Designing a minibinder against a Sphingomonas thermonuclease family protein

The target was a thermonuclease family protein from an unclassified Sphingomonas, possibly just one of its domains.

Target sequence: MSIDIRLFGADAFEKRQMCRTTSGCWPCGKAAQDYASKLLKAKPATIRLTGKQSYGRPIGTVDVGGQDLGEMMIAAGLAVPATSYLKGDPARAQRYVAAYETAQRRQLGAHAGYFVDPAKWRHGERLSCERRSSRE

The site included the target's N-terminal residues, Met1 to Asp4, and a stretch running from a helix at Leu40 through a loop into the strand from Ala45 to Leu49. The binder had 92 residues.

Starting sequence: DDANGLKIIFDGEIKTREELEKRLKVVLSILFDNPDFRELVVHFKNGTTVKVRLLPTGKISIAGHTLSREDLKNVDSKPFREFVEAVFDLIQ

A model of the two together, with the target as the first chain:
Amino acid sequence: MSIDIRLFGADAFEKRQMCRTTSGCWPCGKAAQDYASKLLKAKPATIRLTGKQSYGRPIGTVDVGGQDLGEMMIAAGLAVPATSYLKGDPARAQRYVAAYETAQRRQLGAHAGYFVDPAKWRHGERLSCERRSSRE
Amino acid sequence: DDANGLKIIFDGEIKTREELEKRLKVVLSILFDNPDFRELVVHFKNGTTVKVRLLPTGKISIAGHTLSREDLKNVDSKPFREFVEAVFDLIQ
């Protein structure tokens, strides 16, 4: 399943991005992609496209089986809220922040350790373990 | 109601043929890249819906038109122009 859409208000880990636990680096970007792909294969989906793009990718929201995919990914620790984009949608901002805080408390996904914010990762910031992993 | 069904909603008004072409190409690339979808249903702001299906031949069936991948690459092709014109008229 390959749907190249940037989620509105939810910033998922990038395809090649790694996160860190005490056990070392793990491919949180691939995990985020696999999580979304499994849901889209298993349930009816609705994609709402605004006509806007980010880095050449269309921006939209995705509903899967009646649930907001961006919210689900944040709740799983596989995305972070991009709250600067949510100023015009305070209800969605509230849900995304609450999902983030719950994932933090439960140490789900990337919250089991350390990670670089996906926005900073796109601008070149890396974990030290990623520099060694990128040679692999 | 199919687990492989996909609904696309185009938010906002589409005022130019060029914008419509751009948005439709996104939908068509999704369908070509994900052959597990049997169909996509596109919803426009004015309430119009258009069903898009990938045929066993590899062609696209949409709004009574049949388009090939080559037709989509050539915006001057008669099948593509007729398709875009028909949809544009429906959503005005």

All structures and outcomes here were computed by a prediction model, and real binding may differ.

1. The G5I, D11Q mutant was predicted to bind more avidly than the starting design. In the loop after the binder's first strand, Gln11 gave up Asp11's salt bridge to target Arg48, but kept the backbone hydrogen bond to Leu49 and packed against both residues. Binder Ile5 only grazed the target. The salt bridge therefore seemed dispensable, and both mutations were carried forward.

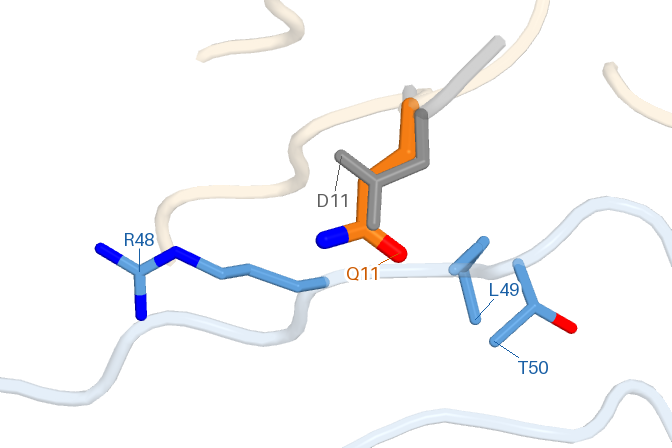
D11Q beside target Arg48, Leu49 and Thr50, with the old side chain gray, the new one orange and target residues blue. These views use one predicted model apiece and draw its polar contacts as dashes; a bond that most other predictions lack is treated as absent in the text.

2. Once N34M and V42I were made, the modelled interaction was severely undermined. Binder Asn34, in a loop, had hydrogen-bonded to the backbone of target Ser2, whereas Met34 rested against target Ile3 without that bond. Binder Arg23 also lost hold of target Gly51. Position 42 made no lasting contact, so the missing polar anchor was a plausible cause.

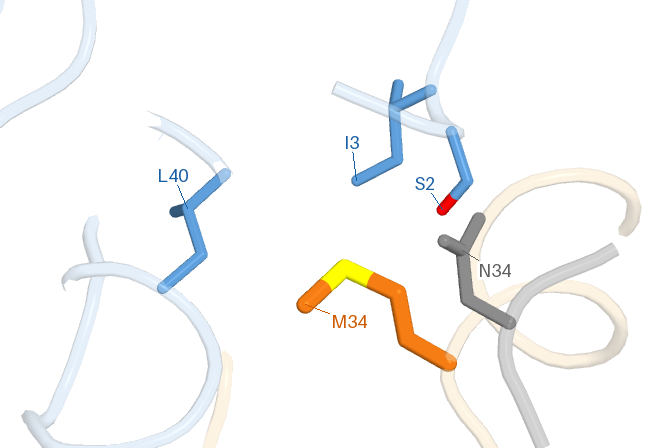
N34M beside target Ser2, Ile3 and Leu40.

3. In the A3V, K7R, F10W variant, predicted recognition was far poorer than in the best design so far. It could not be placed reliably on the target. Previously, binder Ala3 had touched target Ala42 and Lys43, Lys7 had paired its backbone with the target strand, and Phe10 had packed against Leu49. All three side chains grew, and none could be singled out.

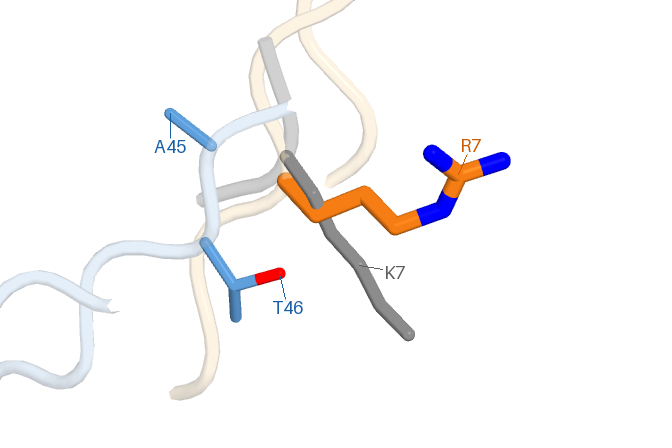
K7R beside target Ala45 and Thr46.

4. Introducing L6F and N34Q brought a steep decline in predicted binding. No dependable complex emerged. Leu6, on the binder's first strand, had packed against target Ala45 and Ile47, where a rigid ring may have fitted badly. The longer Gln34 may also have misplaced the amide that bonded to target Ser2.

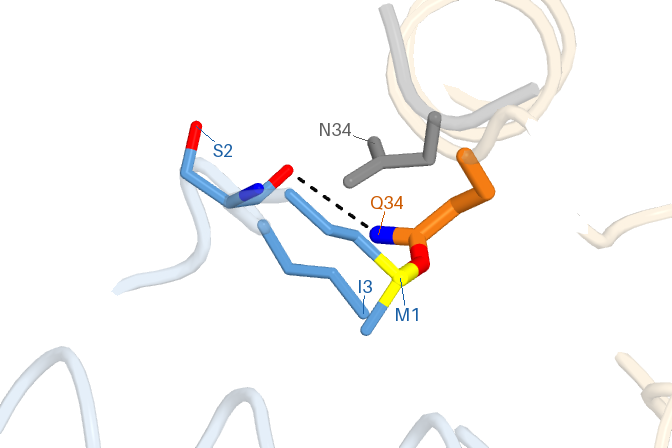
N34Q beside target Met1, Ser2 and Ile3.

5. For Q11E with R23A, the computed change in binding was essentially none. Binder Glu11 restored the salt bridge to target Arg48 but stopped packing against Leu49, while Ala23, in the first helix, lost the arginine's hydrogen bond to target Gly51. These effects may have cancelled, or each may have been small. Neither mutation was kept.

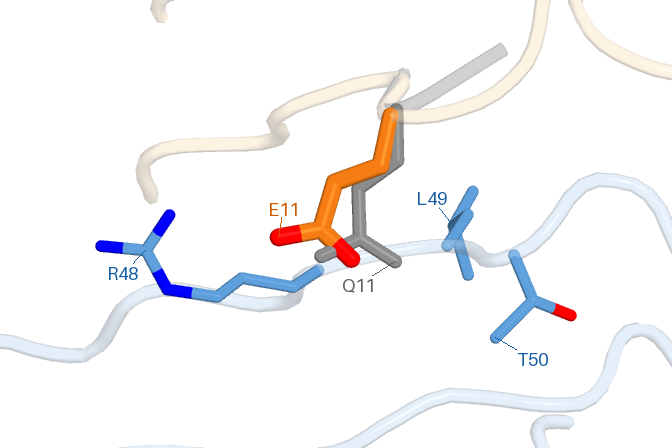
Q11E beside target Arg48, Leu49 and Thr50.

6. The combination A3S, Q11L and K73E was predicted to stabilize binding. Binder Ser3 and Leu11 kept their predecessors' contacts, and Glu73 stayed off the interface, so the contacts did not explain the gain. Leucine may have suited target Leu49 and the aliphatic stem of Arg48. This became the best design so far.

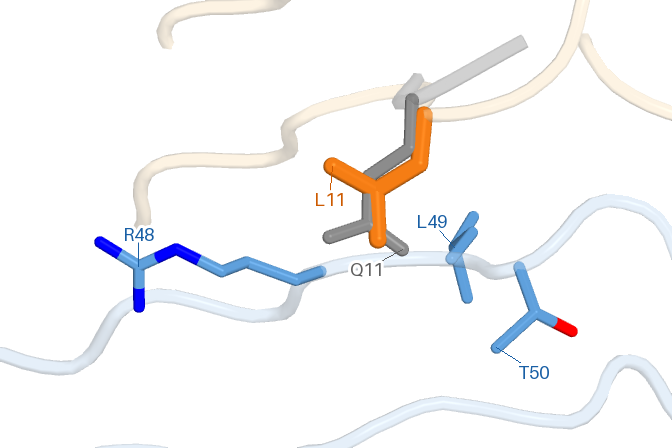
Q11L beside target Arg48, Leu49 and Thr50.

7. The S3A, I9T, I30F mutant was expected to bind far less avidly than the best design so far. Its position on the target became uncertain. Ala3 had been tolerated before, which directed suspicion elsewhere. Binder Ile9 had covered target Thr46 and Arg48, and threonine offered less nonpolar surface, while Phe30 may have crowded the helix's contact with target Ile3.

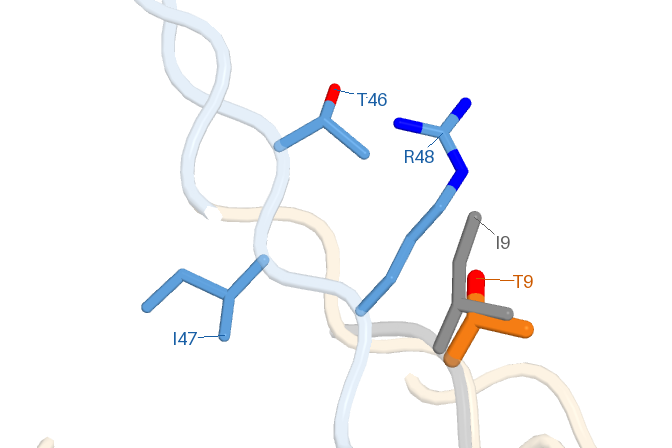
I9T beside target Thr46, Ile47 and Arg48.

8. With D2S, L6M and D36N in place, the predicted interaction was greatly weakened. Binder Met6 still packed against target Ala45 and Ile47, Ser2 still brushed Pro44, and Asn36 gained a hydrogen bond to the backbone of Leu40. However, binder Ile30 lost contact with target Ile3, suggesting that a new hydrogen bond could not offset disturbed hydrophobic packing.

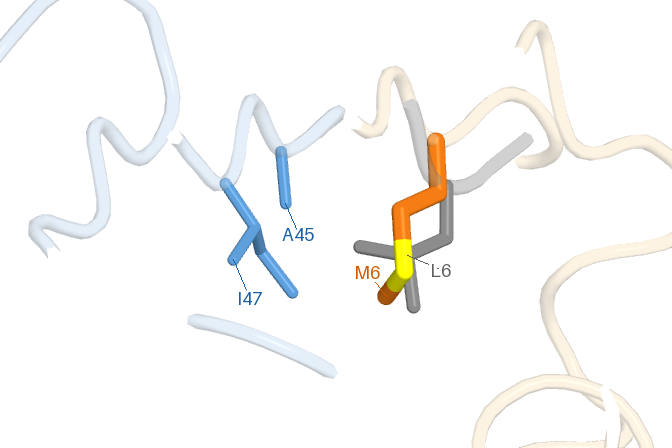
L6M beside target Ala45 and Ile47.

9. In the L6V, K7T, L11N variant, modelled recognition fell far below that of the best design so far. No trustworthy binding mode was found. All three binder residues had lain along the target strand between Ala45 and Leu49, and shortening them or making position 11 polar may have left that surface poorly covered.

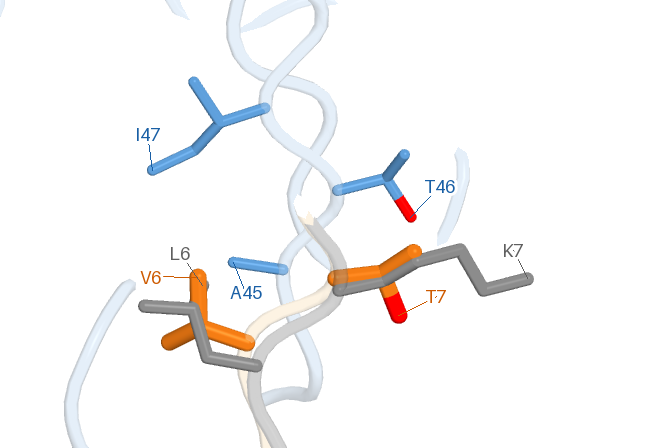
K7T and L6V beside target Ala45, Thr46 and Ile47.

10. Introducing K7H and L11W produced a large drop in predicted binding. Binder His7 retained the lysine's contacts, and Trp11 reached beyond target Arg48 and Leu49 to Phe8, Thr50 and Thr61. The contacts offered no clear explanation, but touching more of the target had not been enough to improve the design.

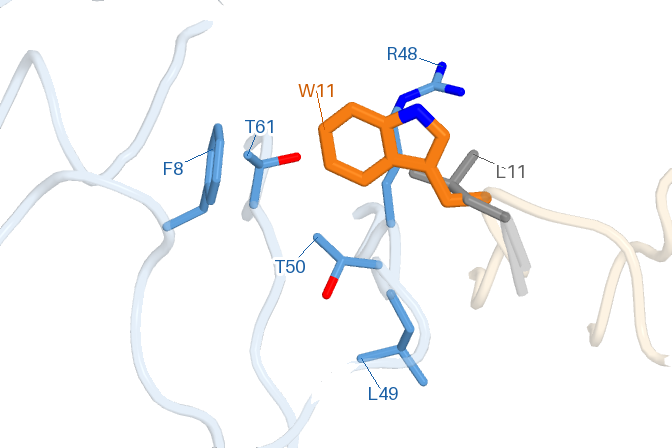
L11W beside target Phe8, Arg48, Leu49, Thr50 and Thr61.

11. For S3V, K7R and R23E together, computed binding increased. Binder Val3 added target Pro44 to its packing against Ala42 and Lys43, a natural fit for a small nonpolar side chain, and Arg7 preserved the strand pairing. Glu23 exchanged the bond to target Gly51 for one to Gln53, and binder Val26 gained contact with target Asp4. This became the best design so far. Since design 3 had also contained Val3 and Arg7, F10W now looked the likeliest cause of that setback.

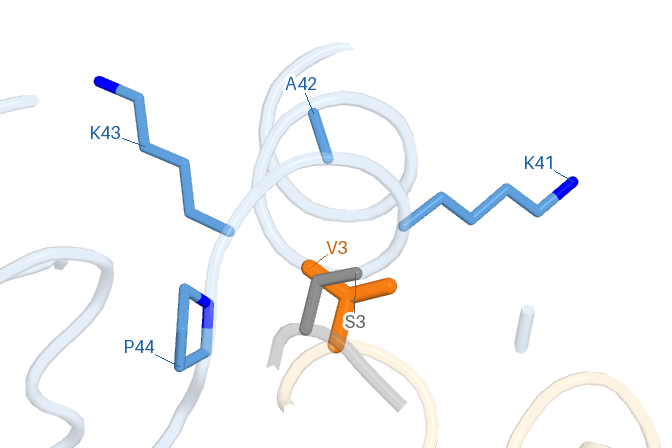
S3V beside target Lys41, Ala42, Lys43 and Pro44.

12. The set D2E, V3S and R7K was predicted to destabilize binding. Binder Glu2, like Asp2, only skimmed target Pro44, and Lys7 matched the arginine's contacts. The visible difference was at binder position 3, where serine merely grazed the target loop that valine had packed against.

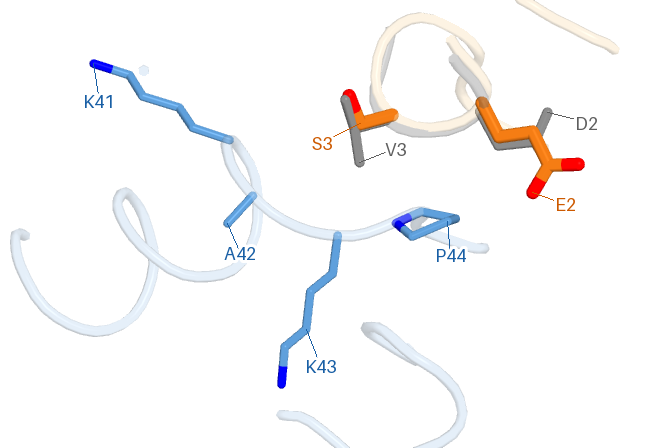
V3S and D2E beside target Lys41, Ala42, Lys43 and Pro44.

13. The N34R, D36N mutant was expected to bind less avidly than the best design so far. Binder Arg34 kept the hydrogen bond to target Ser2 but packed against that residue instead of Met1. Asn36 again bonded to the backbone of target Leu40. Together the mutations added positive charge and removed negative charge near target Lys41, which may have been unfavorable.

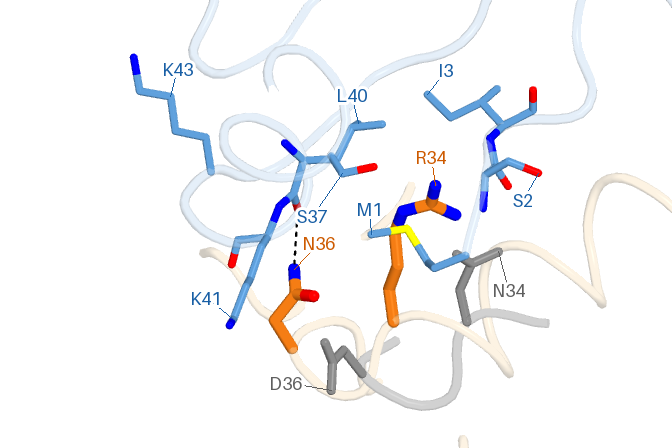
N34R and D36N beside target Met1, Ser2, Ile3, Ser37, Leu40, Lys41 and Lys43.

14. Once V3S and R7K were made, the modelled interaction was weakened. This reversed design 11 except for Glu23, so that mutation alone did not account for its advantage. Binder Ser3 packed only against target Lys43, while Lys7 behaved like Arg7. The contacts pointed to Val3, although a contribution from Arg7 could not be excluded.

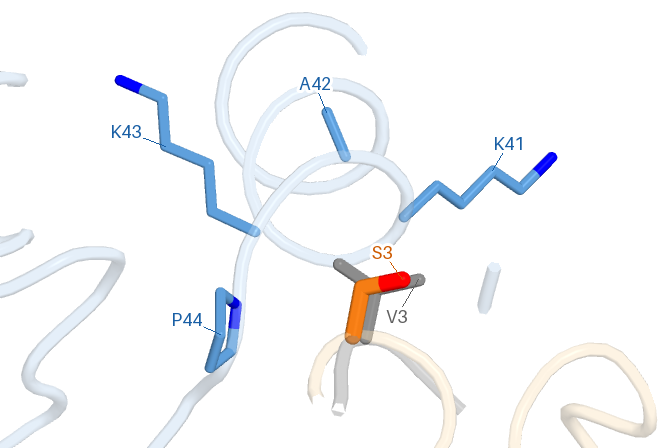
V3S beside target Lys41, Ala42, Lys43 and Pro44.

15. In the L6F, K22L, V26K variant, predicted recognition was much poorer than in the best design so far. The model could not settle on a complex. As in design 4, a ring replaced binder Leu6 against target Ala45 and Ile47. Binder Lys22 had been peripheral, but Lys26 put a long, charged side chain where valine had fitted against target Asp4 and Pro58.

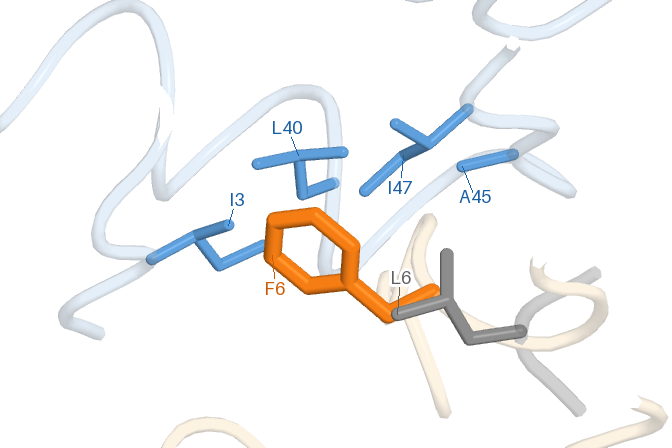
L6F, laid onto the earlier design's pose, beside target Ile3, Leu40, Ala45 and Ile47.

16. Introducing V3D, R7W and V26H led to a sharp decline in predicted binding. The binder's placement was again unreliable. Both of the replaced valines had packed against target prolines, Pro44 and Pro58, which polar substitutes may have suited poorly. A bulky tryptophan in the binder's pairing strand, beside target Thr46, was another possible cause.

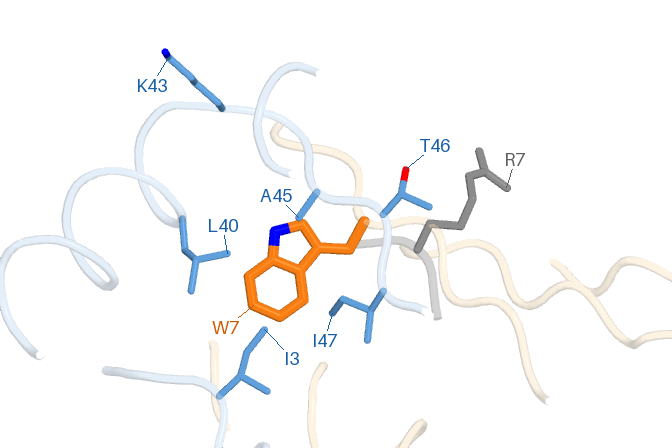
R7W beside target Ile3, Leu40, Lys43, Ala45, Thr46 and Ile47.

17. For I8W, I9E and L11V, computed binding decreased greatly. No credible arrangement with the target remained. Binder Ile8 had packed against target Ile47 and Leu49, where tryptophan may have been too large. Glu9 might have attracted target Arg48, but it replaced a hydrophobic, strand-favoring residue, and Val11 had less reach than leucine.

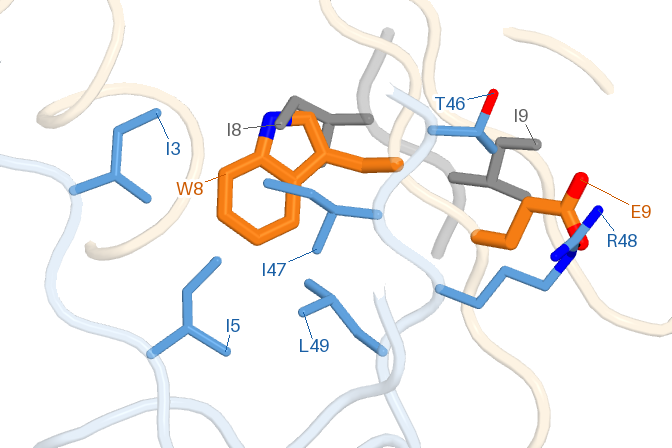
I9E and I8W beside target Ile3, Ile5, Thr46, Ile47, Arg48 and Leu49.

18. The pair S29G and F37K was predicted to be roughly neutral for binding. Binder position 29 made no lasting target contact. Lys37 traded phenylalanine's packing on target Met1 for hydrogen bonds to the backbone of Leu40 and Lys43. Binder Asp36 gained contact with target Lys41, while Val26 lost target Asp4. Gains and losses apparently balanced, and the mutations were not kept.

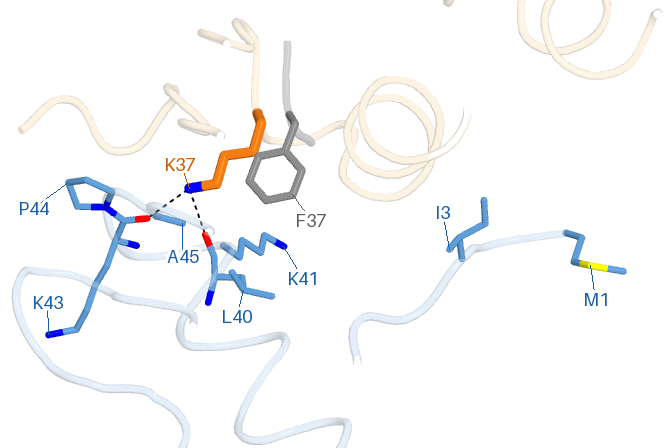
F37K beside target Met1, Ile3, Leu40, Lys41, Lys43, Pro44 and Ala45.

The best design overall was design 11, which carried A3V, G5I, K7R, D11L, R23E and K73E. Its interface was confidently modelled, and it was predicted to bind far better than the starting design.

Final sequence: DDVNILRIIFLGEIKTREELEKELKVVLSILFDNPDFRELVVHFKNGTTVKVRLLPTGKISIAGHTLSREDLENVDSKPFREFVEAVFDLIQ

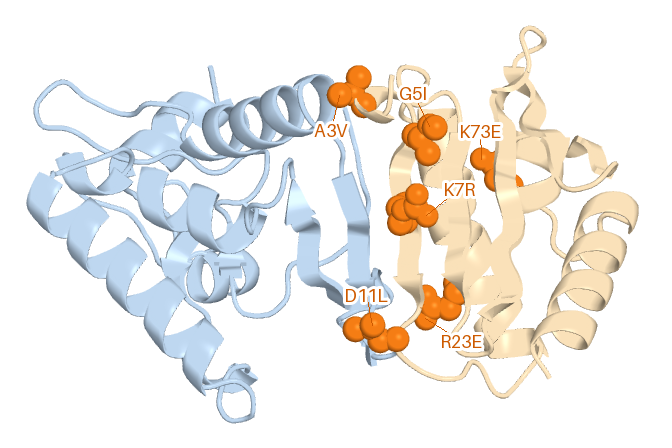
The final complex, with the target pale blue, the binder pale orange and side chains that differ from the start shown as orange spheres.

The predictions favored a binder strand paired with target Ala45 to Leu49 through the backbone of binder positions 7, 9 and 11. Hydrophobic Leu6, Ile8, Ile9, Phe10 and Leu11 covered that strand, with arginine or lysine at position 7. A salt bridge to target Arg48 was not required. Around this core, the preferred binder residues were a small nonpolar Val3 against the target's Pro44 loop, compact Val26 and Ile30 against Pro58 and Ile3, and Asn34 bonding to the backbone of Ser2. Binder positions 23 and 37 appeared more tolerant.

Because mutations came in groups, the warnings remain inferences. The predictions argued against larger aromatic side chains along the binder strand, any of the tested replacements for Leu6 or Asn34, polar residues at positions 9 and 26, and removing the negative charge at position 36.